The target is a three-helix bundle dimerization domain-containing protein from Mycobacteriales, possibly just one domain of the full protein.

Target sequence: MPTIGEEALIDEVHQRLAQKYAHVSPSEVSAAVDAALMNFERSSIRDFVPLLVERRASAQLAKGGAAPAVASEPAVT

The starting design is an 84-residue minibinder: SEKEKVRRAMRRIREMLDMLKEMFDRVERMMEEELERKEREGELSEEERERIKREAERIKSFIEDLIENLMKSYDKLYAYEKSL

Predicted complex (target, then binder):
């Protein structure tokens, strides 16, 4: 069941980013992760999605510091 | 068959993706080992720590770009295979 494994890995991404950006609100961390997930929503290979999600969400949180709400990339082009 | 040719190409891309992930993990381990070694030796300034992390991040970012591009190529082949 790849969906169960992916969900667990995304939960780990949430936890790592929340610890790394402890001064950012939990809702902003979740928004950055969710926006990054949307970028790969249609990918047929799912194994690398948590890796790429963490990369994008982390970069957005580091750039903004406190406001990563527009973390999603226009990846569908 | 055309379907079989497409499936072989998709398997090759999958093999390349697996190799890139292995390279990514190796870069991360090498960075961690270097940081640990220098810290044990008492030779890890904040400037040296940042230098080591930036170098690893640069290499990992390049690998992640390759992974993302190959995933896009795989998805195009996947859609084409389903049309056959």
């Amino acid at each position: 069941m790849p969906t169960i494994g992916e969900e667990a890995l995304i939960d780990e991404v949430h936890q790592r980013l929340a610890q790394k950006y402890a001064h950012v609100s939990p809702s902003e961390v979740s928004a950055a992760v969710d926006a990054a997930l949307m970028n790969f929503e249609r990918s047929s290979i799912r194994d690398f999605v948590p890796l790429l999600v963490e990369r994008r969400a982390s970069a957005q949180l580091a750039k903004g510091g406190a406001a990563p709400a527009v973390a999603s990339e226009p990846a569908v082009t | 068959s055309e379907k079989e040719k497409v499936r072989r190409a998709m398997r090759r891309i999958r093999e390349m993706l697996d190799m890139l992930k292995e390279m990514f993990d190796r870069v991360e381990r090498m960075m961690e080992e270097e940081l640990e070694r220098k810290e044990r030796e008492g030779e890890l300034s904040e400037e040296e720590r940042e230098r080591i992390k930036r170098e690893a991040e640069r290499i990992k970012s390049f690998i992640e770009d390759l992974i993302e591009n190959l995933m896009k190529s795989y998805d195009k082949l996947y859609a084409y295979e389903k049309s056959l």

Every structure and outcome here is computed, so a gain or loss in binding is a prediction and never a measurement.

The binder meets the target with two helices. On its first helix, Leu17, Lys21 and Phe24 lie against a hydrophobic patch formed by the target's Phe48 and Leu51, and Arg14 makes a salt bridge with the target's Asp47. On its second, Ile67 and Met71 cover the target's Phe48 and Leu52, while Ser61, Glu64, Asp65 and Glu68 gather around the target's Arg55. Farther along, the binder's Tyr74, Asp75 and Tyr78 meet the target loop from Ser43 to Ile45. Each variant is made from the best design so far and compared with it.

## Positions 17 and 72

The binder's Leu17 rests on the target's Phe48, while Lys72 has no lasting contact with the target. Does Leu17Arg/Lys72Glu reduce predicted affinity?

Yes, it reduces it sharply, and the starting design stays. The variant cannot be placed on the target with confidence, so its contacts are unknown. Putting a charge against the Phe48 ring is the likelier cause, though the two changes are not tested apart.

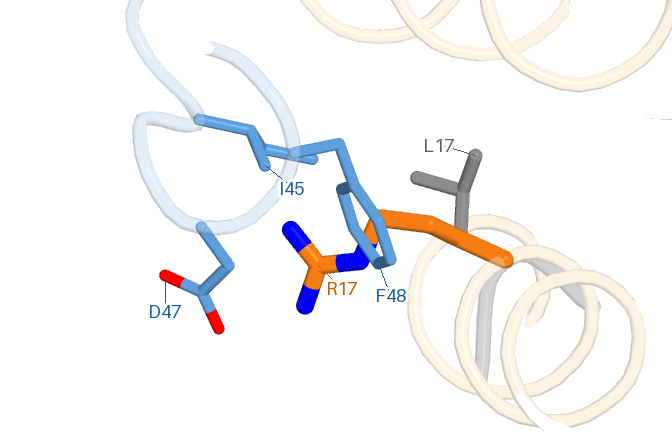
Leu17Arg near the target's Ile45, Asp47 and Phe48, with the variant laid onto the earlier pose, the old side chain gray, the new one orange and target residues blue. Only one of the repeated predictions is pictured each time, with dashes for its possible hydrogen bonds; the text counts only contacts that most of the models share.

## Position 61

The binder's Ser61 hydrogen-bonds to the target's Arg55, with backbone atoms taking part. What would you expect from Ser61Arg?

Expect roughly unchanged binding, so the starting design is kept. Arg61 only grazes Arg55. Losing the hydrogen bonding costs little, which suggests that serine contributes little here.

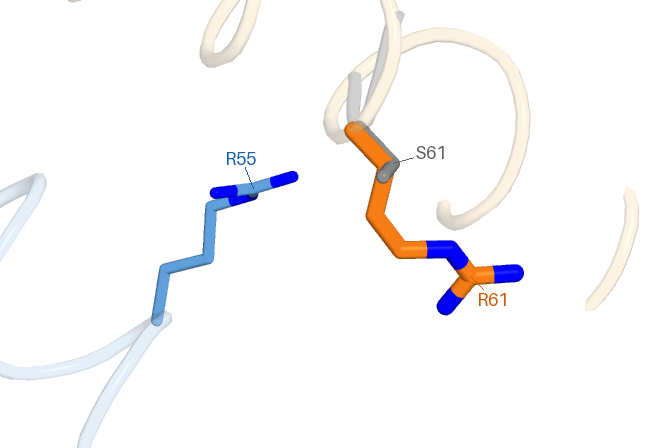
Ser61Arg beside the target's Arg55, with the old binder laid onto the new pose.

## Positions 53 and 61

The binder's Lys53 has no regular partner on the target, and Ser61 is hydrogen-bonded to the target's Arg55. Does Lys53Glu/Ser61Gln send predicted binding up, down or nowhere?

Up, and this becomes the best design so far. Gln61 hydrogen-bonds to Arg55, while Glu53 stays out of contact. The binder's other contacts with Arg55 rearrange: Asp65 and Glu68 lose their salt bridges to it, Glu57 gains one, Phe24 now touches it, and the positive Lys60 ends up nearby. The arginine may be better seated this way, and a more negative binder may also suit it, but neither change can take the credit alone.

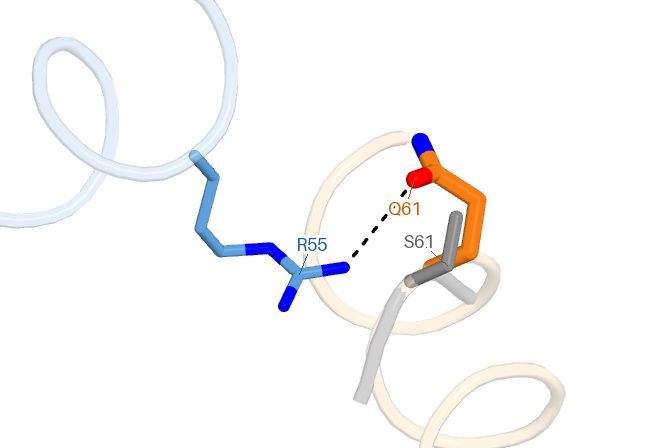
Ser61Gln beside the target's Arg55.

## Position 64

The binder's Glu64 lies along the target's Leu52 and Arg55 and forms a salt bridge with the arginine. What is the predicted outcome of Glu64Tyr?

A reduction in binding, so the change is dropped. Tyr64 touches Leu51 and Arg55 but cannot form a salt bridge. The binder's Asp65 and Glu68 pair with Arg55 again, while Glu57 and Phe24 lose it and Lys21 leaves Leu51. The acid at 64 probably helps hold the arginine in place, a job for which a bulky neutral ring is poorly suited.

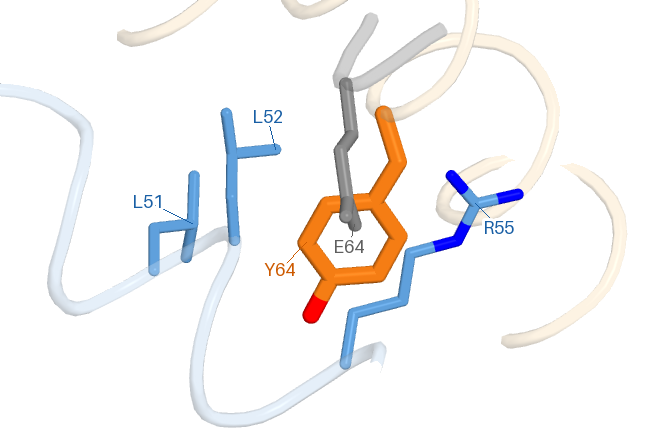
Glu64Tyr with the target's Leu51, Leu52 and Arg55.

## Position 68

The binder's Glu68 touches the target's Phe40 and Leu52 and makes a salt bridge with Arg56. Is Glu68Ile predicted to be a stronger or weaker binder than the best design so far?

Stronger, and it is carried forward. Ile68 keeps only the contact with Leu52, and the binder's Met71 comes off Phe48. Despite these losses, a hydrophobic side chain apparently suits the spot better. Burying a carboxylate beside leucine means stripping away its water, a cost the salt bridge may not have repaid.

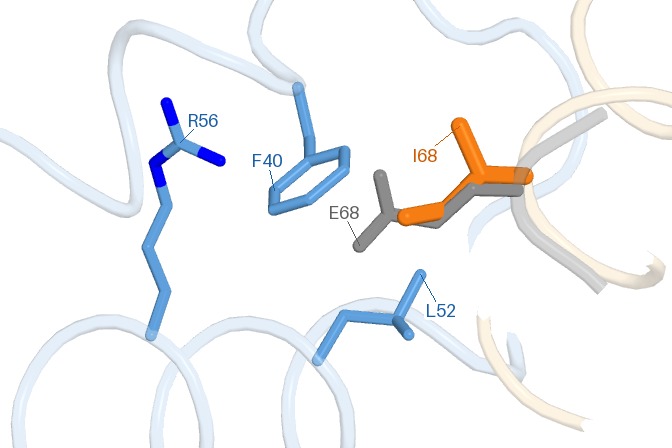
Glu68Ile with the target's Phe40, Leu52 and Arg56.

## Position 67

The binder's Ile67 now sits against the target's Phe48. What is the verdict on Ile67Met?

Beneficial for predicted binding, giving a new best design so far. Met67 keeps Phe48 and also reaches Leu51. Its longer, flexible side chain probably covers more of the hydrophobic patch than branched isoleucine can.

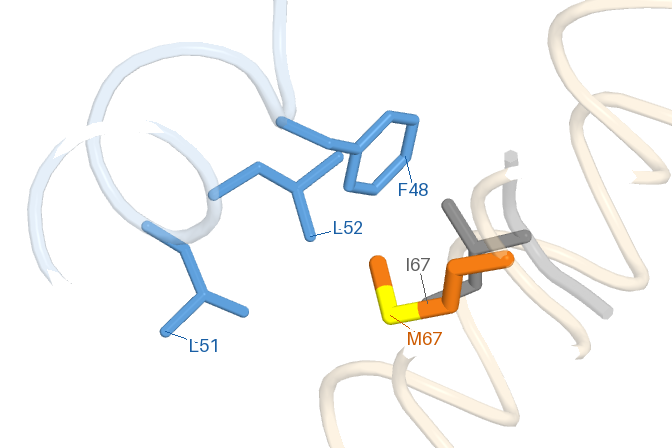
Ile67Met with the target's Phe48, Leu51 and Leu52.

## Position 60

The binder's Lys60 carries a positive charge close to the target's Arg55, which is also positive. Does Lys60Leu reduce predicted affinity?

No, it leaves it about as is, and Lys60 is kept. Leu60 just brushes Arg55. Removing the like charge brings no clear gain, perhaps because the neighboring acids already offset it.

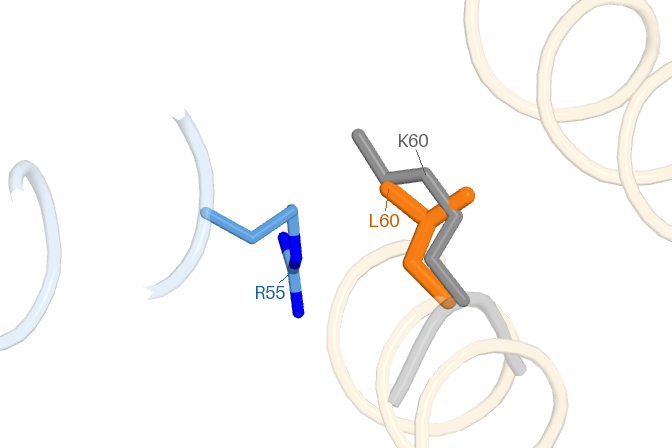
Lys60Leu beside the target's Arg55.

## Positions 64 and 68

The binder's Glu64 touches the target's Leu52 and pairs with Arg55, and Ile68 also rests on Leu52. What would you expect from Glu64Tyr/Ile68Glu?

Expect much weaker binding, so both changes are discarded. Tyr64 touches Leu52 and Arg55 without a salt bridge. Glu68 regains Phe40 and its salt bridge with Arg56, but does not touch Leu52. The result agrees with the earlier single changes, in which tyrosine lost to glutamate at 64 and glutamate lost to isoleucine at 68, so both probably contribute.

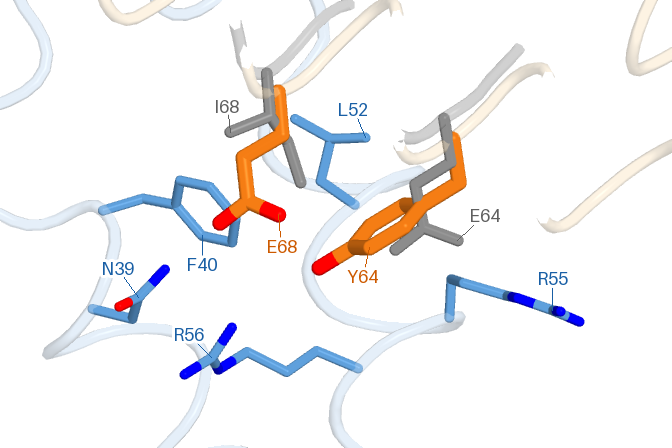
Glu64Tyr/Ile68Glu with the target's Asn39, Phe40, Leu52, Arg55 and Arg56.

## Tyrosine at 24

The binder's Phe24 leans on the target's Leu51 and Arg55. Does Phe24Tyr move predicted binding up or down, or leave it flat?

Flat, and Phe24 stays. Tyr24 keeps both neighbors and adds a hydrogen bond to Arg55. That bond may merely replace one the groups would otherwise make with water.

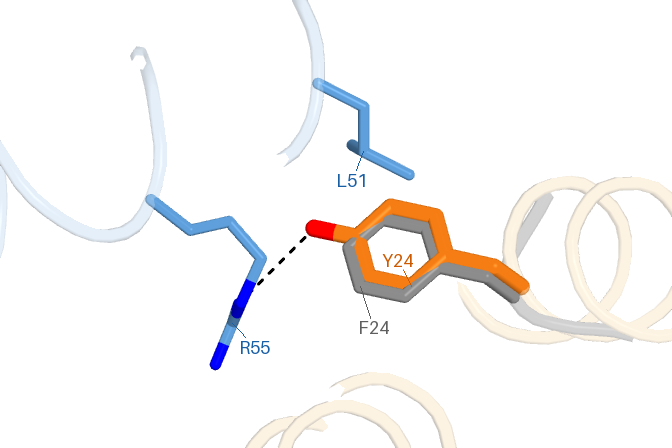
Phe24Tyr with the target's Leu51 and Arg55.

## Methionine at 24

The ring of the binder's Phe24 again spans the target's Leu51 and Arg55. What is the predicted outcome of Phe24Met?

No meaningful shift in binding, and the change is not kept. Met24 reaches the same residues, so an aromatic ring seems unnecessary. Elsewhere, the binder's Glu64 lies less closely along Arg55 and Ile68 loses Leu52, at no evident net cost.

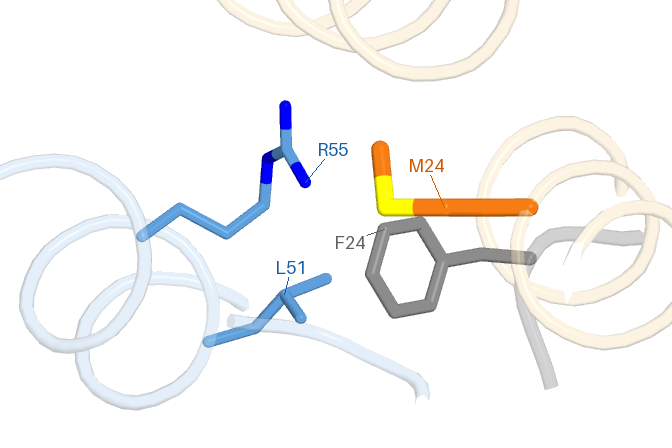
Phe24Met with the target's Leu51 and Arg55.

## Positions 61 and 64

The binder's Gln61 hydrogen-bonds to the target's Arg55, while Glu64 forms a salt bridge with it and touches Leu52. Is Gln61Met/Glu64Lys a stronger or weaker binder than the best design so far?

Far weaker, by prediction, and it is set aside. Met61 hardly meets Arg55, and Lys64 keeps only Leu52. The arginine loses polar partners and gains a positive neighbor. Since position 61 tolerated arginine earlier and position 64 suffered on losing its acid, the charge reversal is the likelier cause, though it is not isolated.

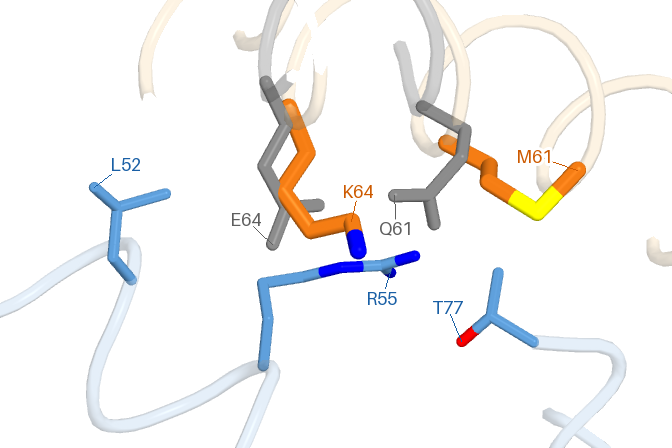
Gln61Met/Glu64Lys with the target's Leu52, Arg55 and Thr77.

## Position 57

The binder's Glu57 forms a salt bridge with the target's Arg55. What is the verdict on Glu57Lys?

Detrimental to predicted binding, so Glu57 stays. Lys57 makes only glancing contact with Arg55. The lost salt bridge is the probable reason, perhaps compounded by repulsion between the positive charges.

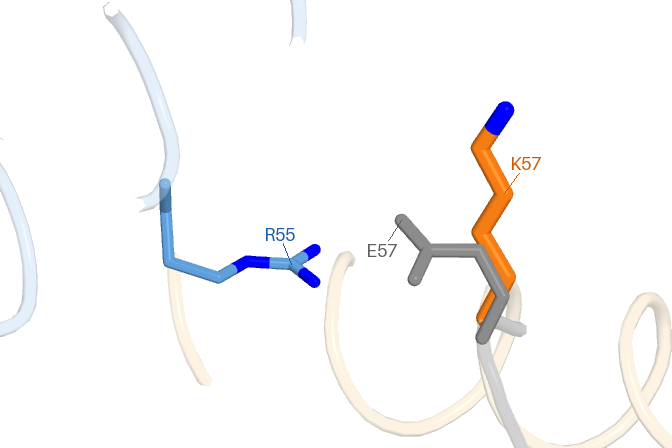
Glu57Lys beside the target's Arg55.

## Positions 57 and 68

The binder's Glu57 pairs with the target's Arg55, and Ile68 sits on Leu52. Does Glu57Phe/Ile68Leu reduce predicted affinity?

Yes, by a wide margin, and neither change is kept. Phe57 lies against Arg55 but offers it no countercharge, and Leu68 touches Phe40 instead of Leu52. Losing the acid fits the previous result. Leucine's different branching may also matter, but its share cannot be separated out.

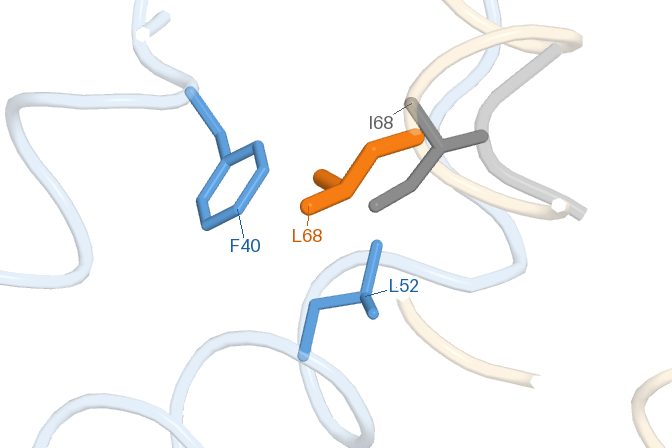
Ile68Leu with the target's Phe40 and Leu52.

## Valine at 24

The binder's Phe24 is still in contact with the target's Leu51 and Arg55. What would you expect from Phe24Val?

Expect much weaker binding, probably, so Phe24 remains. Val24 makes no consistent contact with the target. Phenylalanine, tyrosine and methionine all bridge the gap and fare about equally, so valine is likely too short.

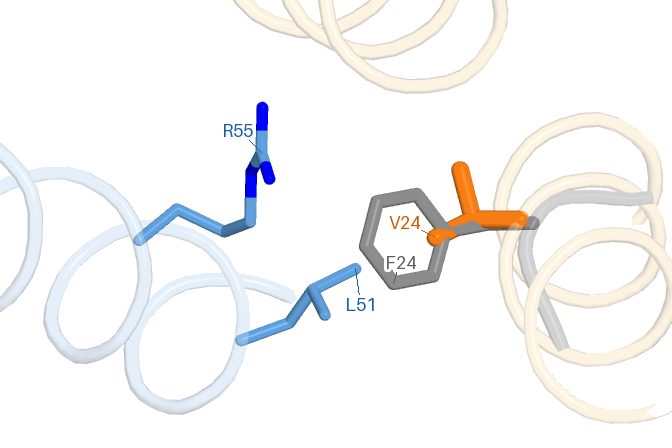
Phe24Val with the target's Leu51 and Arg55.

## Positions 67 and 75

The binder's Met67 covers the target's Phe48 and Leu51, and Asp75 hydrogen-bonds to the backbone and side chain of the target's Ser44. Is predicted binding up, down or flat with Met67Val/Asp75Asn?

Down, steeply, and the variant is dropped. Val67 touches Phe48 and Leu52 but misses Leu51, which fits methionine's earlier advantage over isoleucine. Asn75 keeps the hydrogen bonds to Ser44 and also touches Ser43, though a neutral amide may hold the loop less firmly than a carboxylate. Either change, or both, could be responsible.

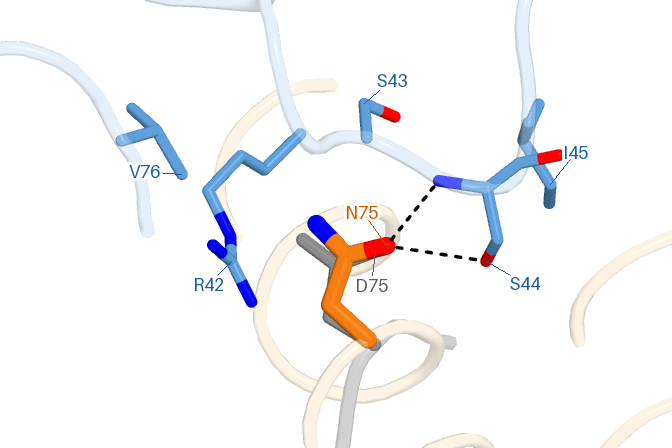
Asp75Asn with the target's Arg42, Ser43, Ser44, Ile45 and Val76.

## Position 74

The binder's Tyr74 lies against the target's Ser44 and Ile45. What is the predicted outcome of Tyr74Phe?

No real shift in binding, so Tyr74 is retained. Phe74 makes the same contacts, suggesting that the ring does the work and the hydroxyl adds little.

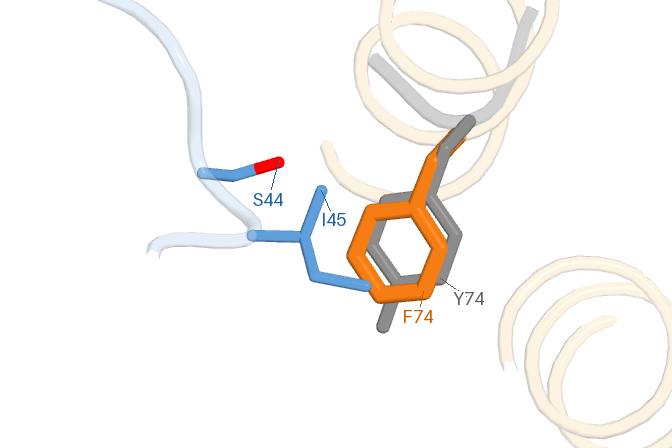
Tyr74Phe with the target's Ser44 and Ile45.

## The best design and what the target wants

The best design overall carries Lys53Glu/Ser61Gln/Ile67Met/Glu68Ile. It is predicted to bind far better than the starting design, and its interface is modelled with confidence.

Final sequence: SEKEKVRRAMRRIREMLDMLKEMFDRVERMMEEELERKEREGELSEEERERIEREAERIKQFIEDLMINLMKSYDKLYAYEKSL

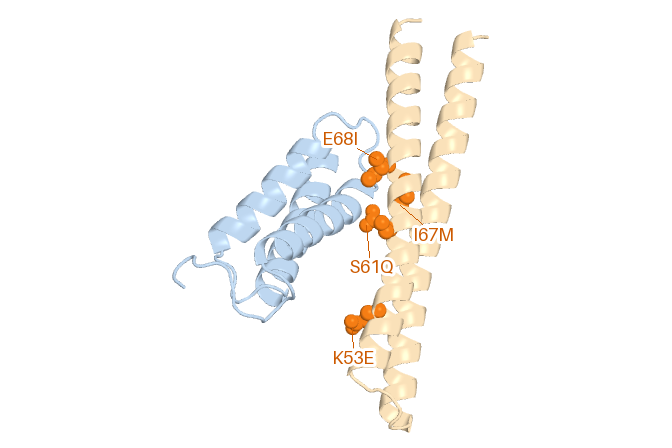
The final complex, with the target pale blue, the binder pale orange and the side chains that differ from the start as orange spheres.

The predictions favor covering the target's Phe48, Leu51 and Leu52 with nonpolar side chains that reach them. On the binder, that means methionine at 67, isoleucine rather than glutamate at 68, and a long or aromatic residue at 24. Leu17, the stem of Lys21 and Met71 complete this cover.

Around the target's Arg55, they favor acids at binder positions 57 and 64. Gln61 adds a hydrogen bond, though its benefit was seen only together with Glu53, and position 60 accepts lysine or leucine. At the other end, the best design keeps Arg14 paired with the target's Asp47, Asp75 and Tyr78 on Ser44, and a ring at 74, where tyrosine and phenylalanine serve equally.

The predictions argue against replacing the acid at 57 or 64 and against shortening the side chain at 24. With less certainty, since these came in pairs, they also argue against a charge at 17, valine at 67, leucine at 68 and asparagine at 75. An extra polar contact is no guarantee of a gain: the hydrogen bond from Tyr24 brings no clear predicted benefit, and the design improves when position 68 trades its salt bridge for a hydrophobic side chain.